Researcher: The target is a DUF6894 domain-containing protein from Phreatobacter, with the sequence MASYLFDLDEDGSSLPAEQSLDFPTSQAACSEAVRALSEMMAETLLSNGHSRYLCITVRNGVGAAIFRASLKYDAQTLCSGTRPEPE

The starting nanobody, numbered sequentially along its chain, is QVQLQESGGGLVQAGGSLKLSCTASGLTSRYYTLGWFRQIARKKREFVASIISFLGSTNYLDSVKGRFIISRDDAKNTLYLQMNSLKPEDTAVYYCAARDRYSRSTEAEDYDYWGQGTQVTVSS

Modeller: Every structure and change in binding discussed here is a prediction, and none is a measurement.

Researcher: Predict which way the binder mutations p.Ser57Leu and p.Arg104Lys together shift affinity.

Modeller: Upward; affinity likely rises, and this variant becomes the incumbent. In CDR2, Ser57 only grazes the target, whereas leucine packs against target Leu8, Leu15 and Ala17. In CDR3, lysine gives up arginine's salt bridge to target Glu10 and hydrogen-bonds to that residue's backbone instead. The added hydrophobic contact may help, but neither mutation can be credited separately.

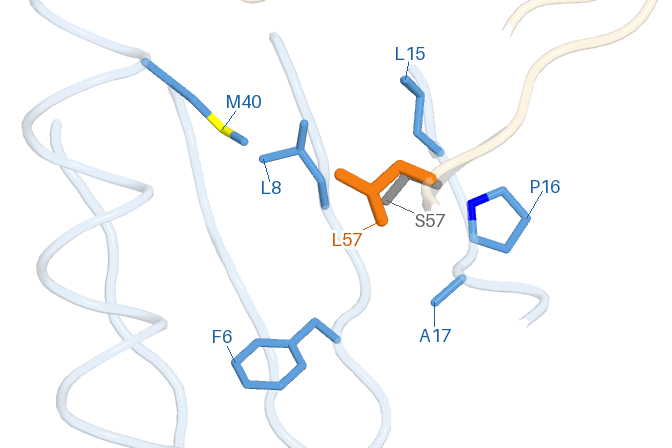
Mutation p.Ser57Leu near target Leu8, Leu15 and Ala17, with the old side chain gray, the new one orange and target residues blue. Here and below, any dashes link polar atoms that lie close in one sampled model; the text goes by what most predictions agree on, which may be fewer bonds.

Researcher: Is the variant adding p.Ser103Thr and p.Lys104Tyr predicted to bind more strongly?

Modeller: No, it appears to bind more weakly. Neither residue at CDR3 position 103 makes lasting contact. Tyr104 still touches target Glu10 but loses the backbone hydrogen bond, and removing a positive charge beside that acid may be costly.

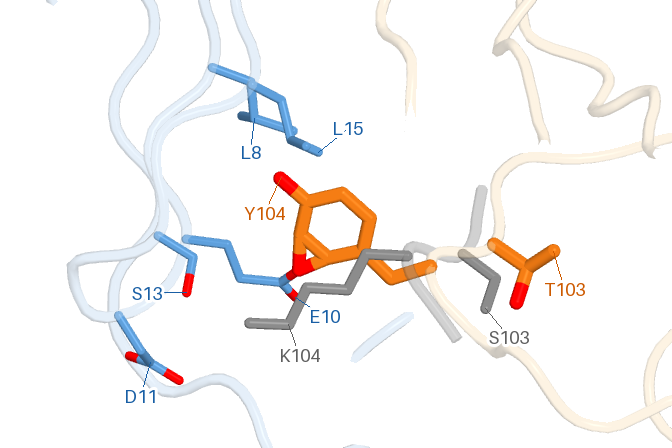
Mutations p.Ser103Thr and p.Lys104Tyr near target Glu10, Ser13 and Leu15.

Researcher: Is binding gained or reduced with p.Phe54Arg and p.Tyr102Phe?

Modeller: Reduced, by prediction. Phe54 in CDR2 rests on target Phe23 and Glu32, while arginine hardly reaches the surface. Tyr102 in CDR3 hydrogen-bonds to target Glu10 and packs against Leu8, Met40 and Thr44. Phenylalanine, lacking the hydroxyl, keeps only Met40. Either loss could matter.

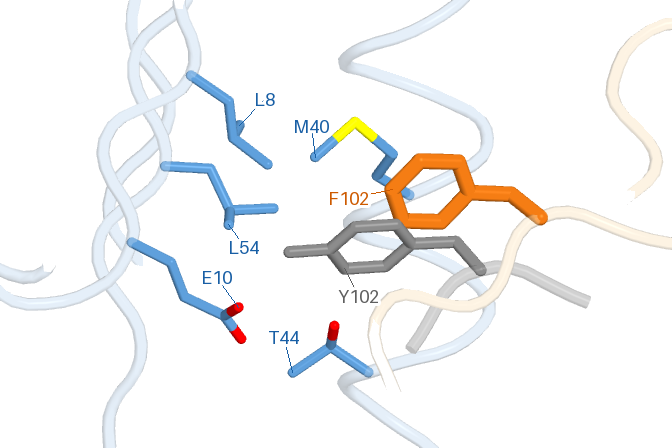
Mutation p.Tyr102Phe near target Leu8, Glu10, Met40 and Thr44.

Researcher: Up, down or flat: binding after p.Leu55Phe?

Modeller: Down, in the model. Leu55 in CDR2 packs against target Phe6, and phenylalanine adds target Ala36, Met40 and Ile56. The contacts don't explain the drop, though a bulky ring might fit this spot only with strain.

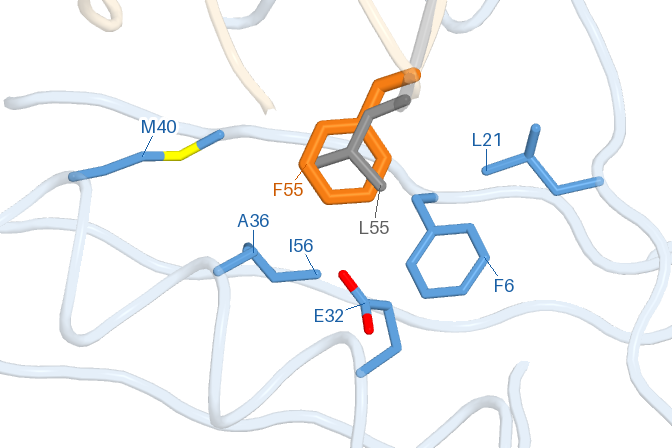
Mutation p.Leu55Phe among target Phe6, Ala36, Met40 and Ile56.

Researcher: What are p.Tyr31His and p.Phe54Asn likely to do to binding?

Modeller: Likely diminish it. Tyr31 in CDR1 lies along the target helix at Ala36, Glu39 and Met40, hydrogen-bonding to Glu32 and the Ala36 backbone. Histidine only touches target Arg35. Asn54 gains a hydrogen bond to target Glu32 but leaves Phe23. The binder shifts, and its Arg30 loses a salt bridge to target Glu32.

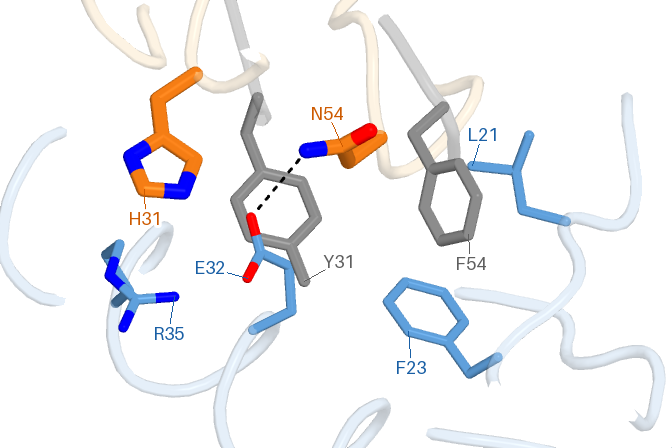
Mutations p.Tyr31His and p.Phe54Asn near target Phe23, Glu32 and Arg35, with the old binder overlaid on the new pose.

Researcher: Explain what p.Arg30Tyr and p.Tyr102Lys do to binding.

Modeller: They are predicted to impair it severely. No reliable binding mode emerges, so I can only point to what is removed: the charge that pairs CDR1 with target Glu32, and the ring lying against target Leu8 and Met40.

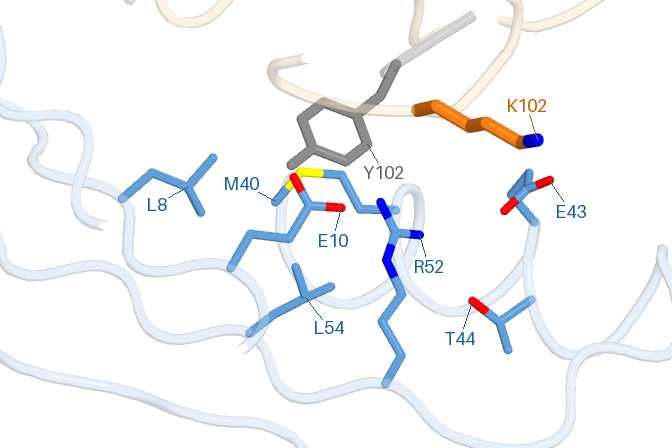
Mutation p.Tyr102Lys near target Leu8, Glu10, Met40 and Thr44.

Researcher: In which direction do you predict p.Ile52Leu moves affinity?

Modeller: Downward; affinity likely drops. Both side chains at this CDR2 position merely brush target Met40. Elsewhere, binder Tyr31 leaves target Met40 and binder Phe54 leaves target Phe23, although other contacts form. Isoleucine's branching may help shape the loop, an indirect effect.

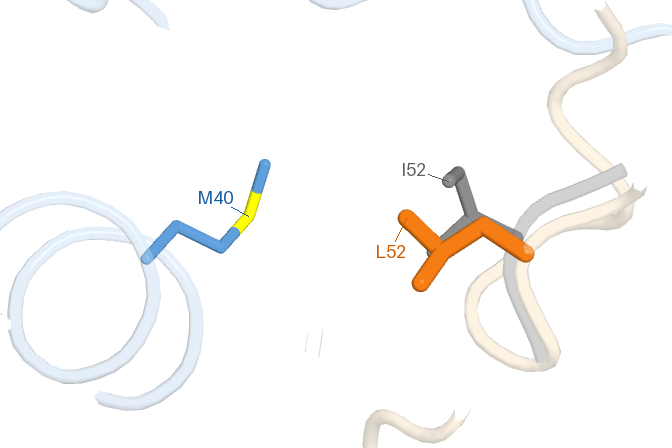
Mutation p.Ile52Leu beside target Met40.

Researcher: Should the variant with p.Arg30Pro and p.Tyr31Ile bind more strongly?

Modeller: No, it appears to bind more weakly, and in a different orientation. Pro30 touches target Phe23 and Glu32, and Ile31 only Glu32. Neither side chain can supply the former salt bridge or hydrogen bonds, which plausibly held CDR1 against the helix.

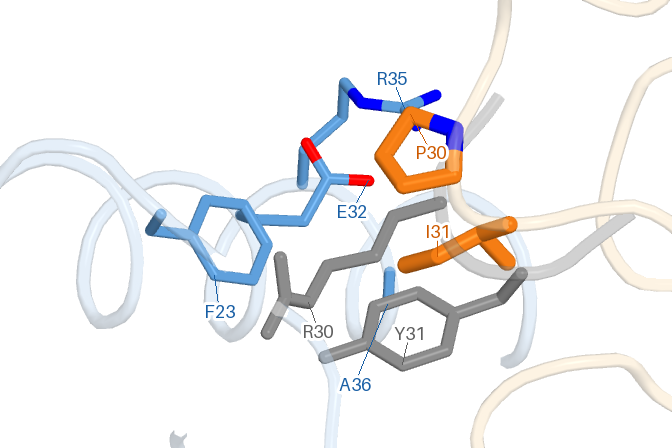
Mutations p.Arg30Pro and p.Tyr31Ile near target Phe23, Glu32 and Arg35, with the old binder overlaid on the new pose.

Researcher: Do p.Tyr31Phe and p.Tyr102Phe bring a gain or a reduction?

Modeller: A large predicted reduction, with no trustworthy placement of the binder. Both rings remain, and only their hydroxyls go. That suggests the hydrogen bonding to target Glu32, Glu10 or both is important.

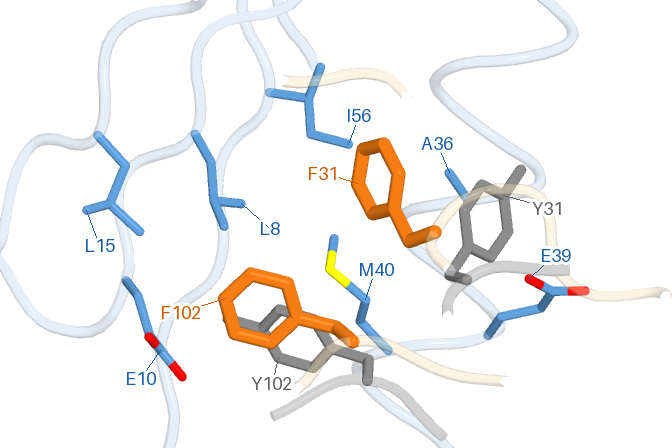
Mutations p.Tyr31Phe and p.Tyr102Phe near target Glu10, Ala36, Glu39 and Met40.

Researcher: Up, down or flat after p.Leu57Ile and p.Thr58Asn?

Modeller: Predicted binding goes down. Ile57 keeps target Leu8 and Leu15 but loses Ala17. Asn58 preserves threonine's hydrogen bond to target Glu18, but not its backbone pairing with target Pro16. Binder Phe54 also loses its packing, so CDR2 may sit less snugly.

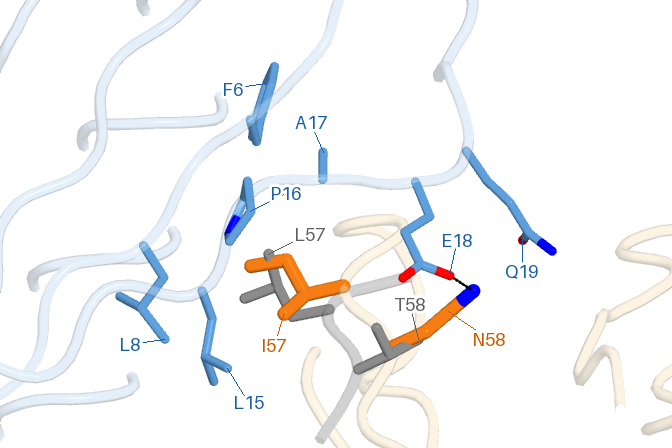
Mutations p.Leu57Ile and p.Thr58Asn near target Leu15, Pro16, Ala17 and Glu18.

Researcher: What's the likely effect of p.Leu55Tyr with p.Tyr102Leu?

Modeller: Likely much weaker binding, and the model cannot settle on a complex. Tyrosine brings bulk where phenylalanine already fared worse, while Leu102 cannot hydrogen-bond to target Glu10. Both could contribute.

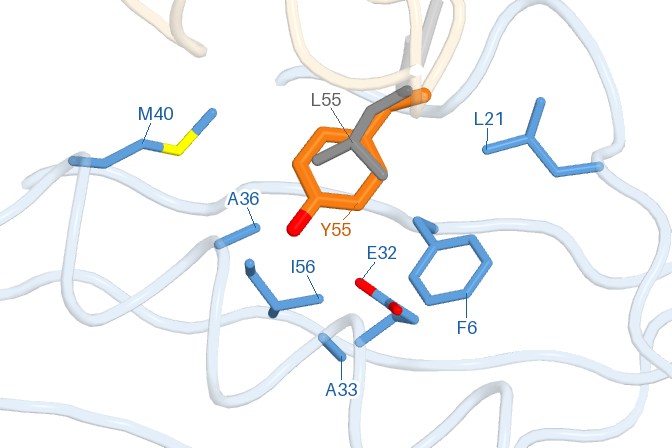
Mutation p.Leu55Tyr among target Phe6, Ala36, Met40 and Ile56.

Researcher: Explain how p.Tyr102Ser and p.Lys104Asn affect binding.

Modeller: They greatly impair predicted binding, leaving the binder's position uncertain. Serine has a hydroxyl but is probably too short to stand in for tyrosine, and asparagine removes the positive charge near target Glu10.

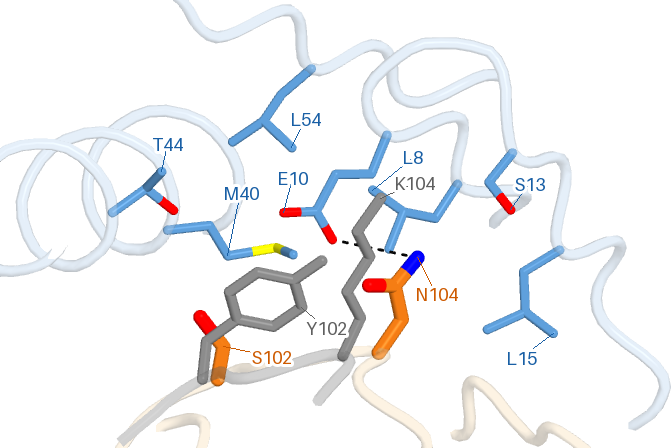
Mutations p.Tyr102Ser and p.Lys104Asn near target Leu8, Glu10 and Met40.

Researcher: Predict the shift in affinity with p.Arg30Tyr and p.Arg101Leu.

Modeller: Sharply downward, with no convincing complex predicted. In the incumbent, Arg30 pairs with target Glu32 and CDR3's Arg101 with target Glu43. Neutral replacements cannot form those salt bridges, which may secure the binder at both ends of this acidic stretch of helix.

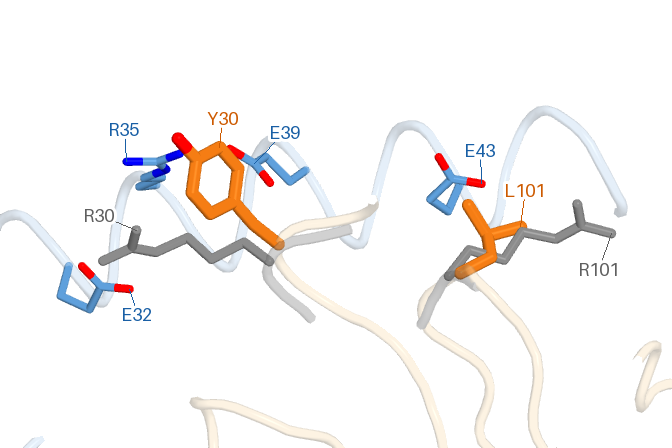
Mutations p.Arg30Tyr and p.Arg101Leu near target Glu32 and Glu43, with the variant overlaid on the earlier pose.

Researcher: Is the variant with p.Leu55Pro and p.Leu57Ser predicted to bind more strongly?

Modeller: Yes, it appears to, and it becomes the incumbent. Pro55 keeps the contact with target Phe6, while the restored Ser57 packs only against target Leu15. Binder Phe54 trades target Phe23 for Phe6 and Leu21. Compact, rigid proline may set the loop so that this neighbouring ring seats better.

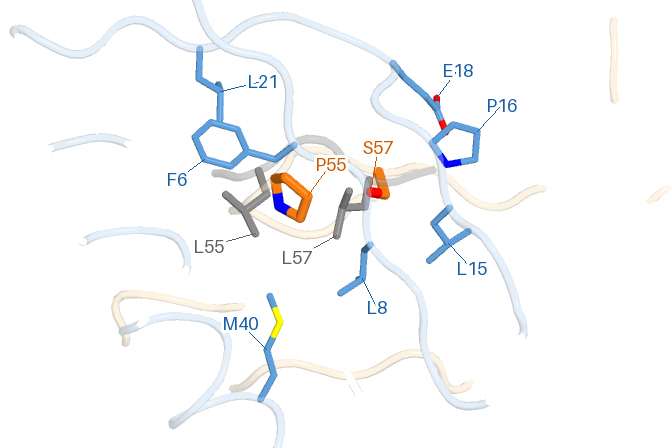
Mutations p.Leu55Pro and p.Leu57Ser near target Phe6, Leu15 and Leu21.

Researcher: Is binding gained or reduced with p.Thr58Tyr and p.Tyr102Phe?

Modeller: Greatly reduced, by prediction. Tyr58 keeps a backbone hydrogen bond to target Glu18 and trades threonine's other bond there for one to target Gln19. Phe102 packs against target Leu8, Leu15 and Met40 but lets go of Glu10 and Thr44. The missing hydroxyl is again a suspect, though not isolated.

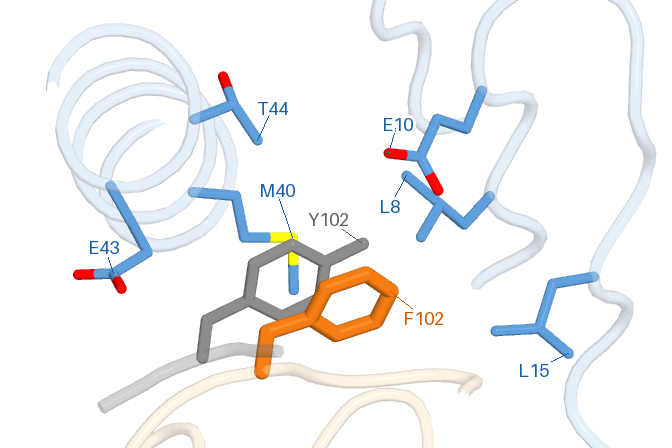
Mutation p.Tyr102Phe near target Leu8, Glu10, Leu15 and Met40.

Researcher: Up, down or flat with p.Tyr31Leu and p.Tyr102Met?

Modeller: Far down in the model, which finds no dependable arrangement. Both replacements are hydrophobic, but neither offers a flat ring or a hydroxyl for target Glu32 or Glu10. Hydrophobicity alone seems insufficient.

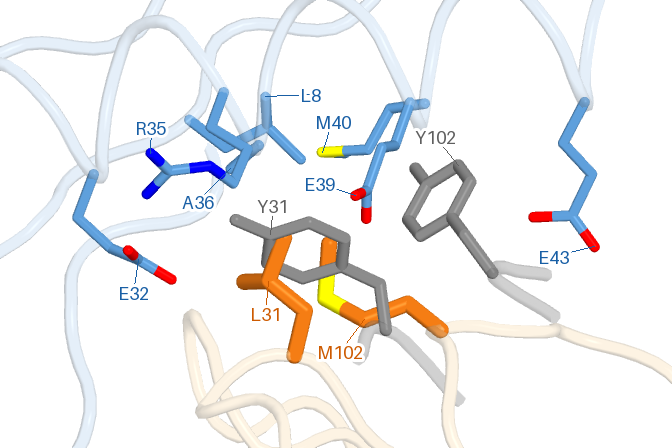
Mutations p.Tyr31Leu and p.Tyr102Met near target Glu32, Ala36 and Met40.

Researcher: What are p.Tyr31Gln and p.Phe54Leu likely to do?

Modeller: Likely diminish binding a great deal. Gln31 still touches target Ala36 and Glu39 but loses tyrosine's hydrogen bonds. Leu54 retains most of phenylalanine's contacts, apart from target Ala33. The binder shifts, and its Arg99 loses a salt bridge to target Glu43, so the harm may spread to CDR3.

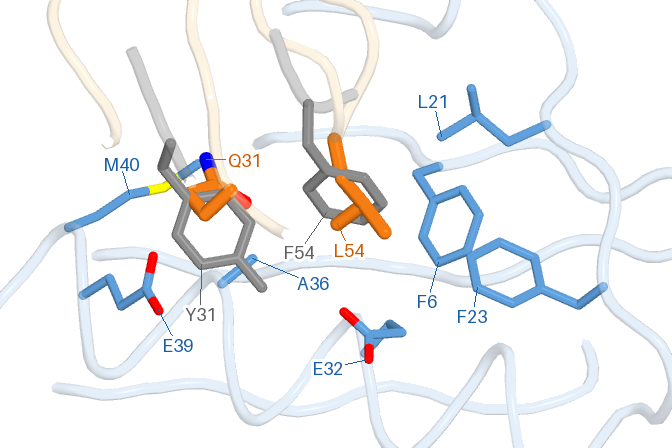
Mutations p.Tyr31Gln and p.Phe54Leu near target Phe6, Leu21, Glu32 and Ala36.

Researcher: Explain what p.Lys104Arg does to binding.

Modeller: It enhances predicted binding, and this variant is the new incumbent. Lysine packs against target Glu10, whereas the restored arginine lies against target Leu15. Binder Ser57 and Thr58 lose some packing, so the contacts offer no clear reason for the gain.

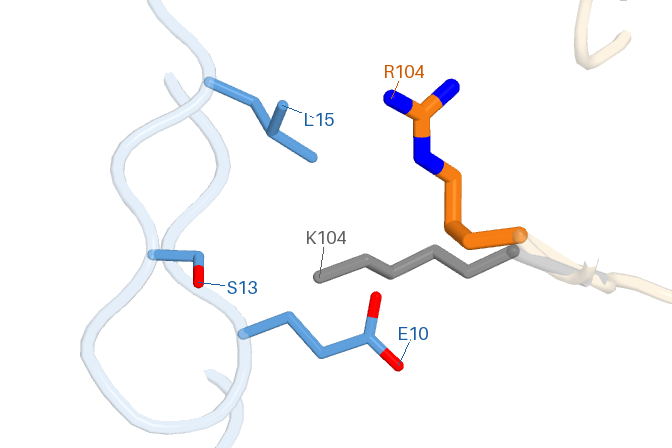
Mutation p.Lys104Arg near target Glu10, Ser13 and Leu15.

Researcher: Which way should affinity move with p.Arg30Lys and p.Tyr102Lys?

Modeller: Steeply downward, and the predicted complex is too uncertain to interpret. Lys30 preserves the charge facing target Glu32, though with shorter reach. Lys102 could in principle pair with target Glu10, but lacks the ring that packs against target Met40 and Thr44.

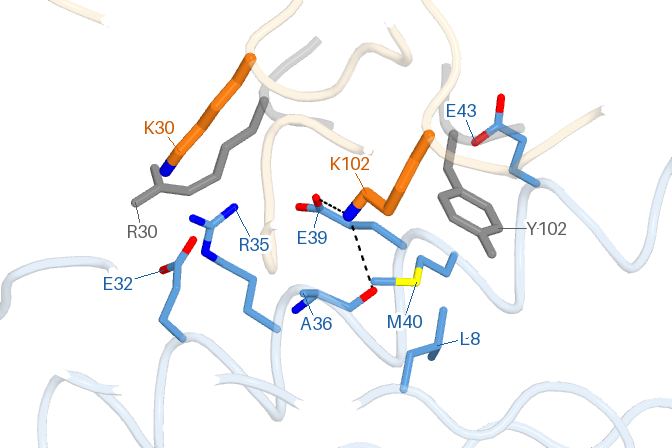
Mutations p.Arg30Lys and p.Tyr102Lys near target Glu32, Arg35 and Met40.

Researcher: Which design comes out best overall?

Modeller: The incumbent with Arg104 restored: QVQLQESGGGLVQAGGSLKLSCTASGLTSRYYTLGWFRQIARKKREFVASIISFPGSTNYLDSVKGRFIISRDDAKNTLYLQMNSLKPEDTAVYYCAARDRYSRSTEAEDYDYWGQGTQVTVSS

It is predicted to bind far better than the start, with moderate confidence in the interface. Because positions 57 and 104 both revert, p.Leu55Pro is the only net mutation and accounts for that improvement.

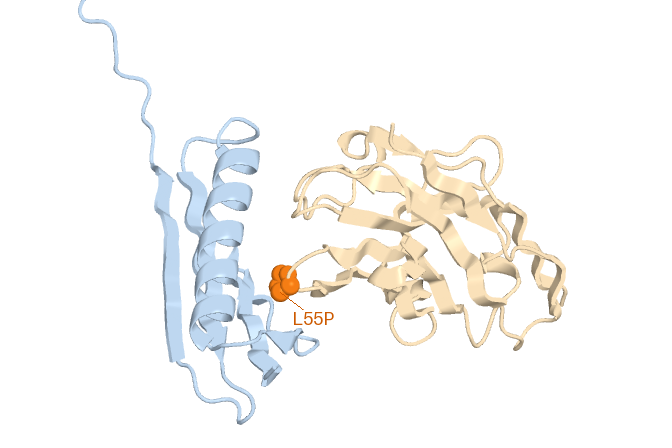
The whole final complex, with the target pale blue, the binder pale orange and the p.Leu55Pro side chain as orange spheres.

Researcher: What does this target want from a binder?

Modeller: The predictions favor tyrosines at binder positions 31 and 102, with rings against the target helix and hydroxyls reaching target Glu32 and Glu10. They favor arginines at 30, 99 and 101 to meet target Glu32 and Glu43, and arginine over lysine at 104. In CDR2, they favor Phe54 on the patch around target Phe6, Leu21 and Ala36, a compact proline at 55, isoleucine at 52, and Thr58 hydrogen-bonding to target Glu18.

They argue against bulky rings at 55, removing the arginines' charge, and replacing either tyrosine or Phe54. Evidence on those arginines and aromatics comes from paired mutations, or for Arg99 from contacts alone, so their individual importance is inferred. Extra contacts are not in themselves a sign of better predicted binding.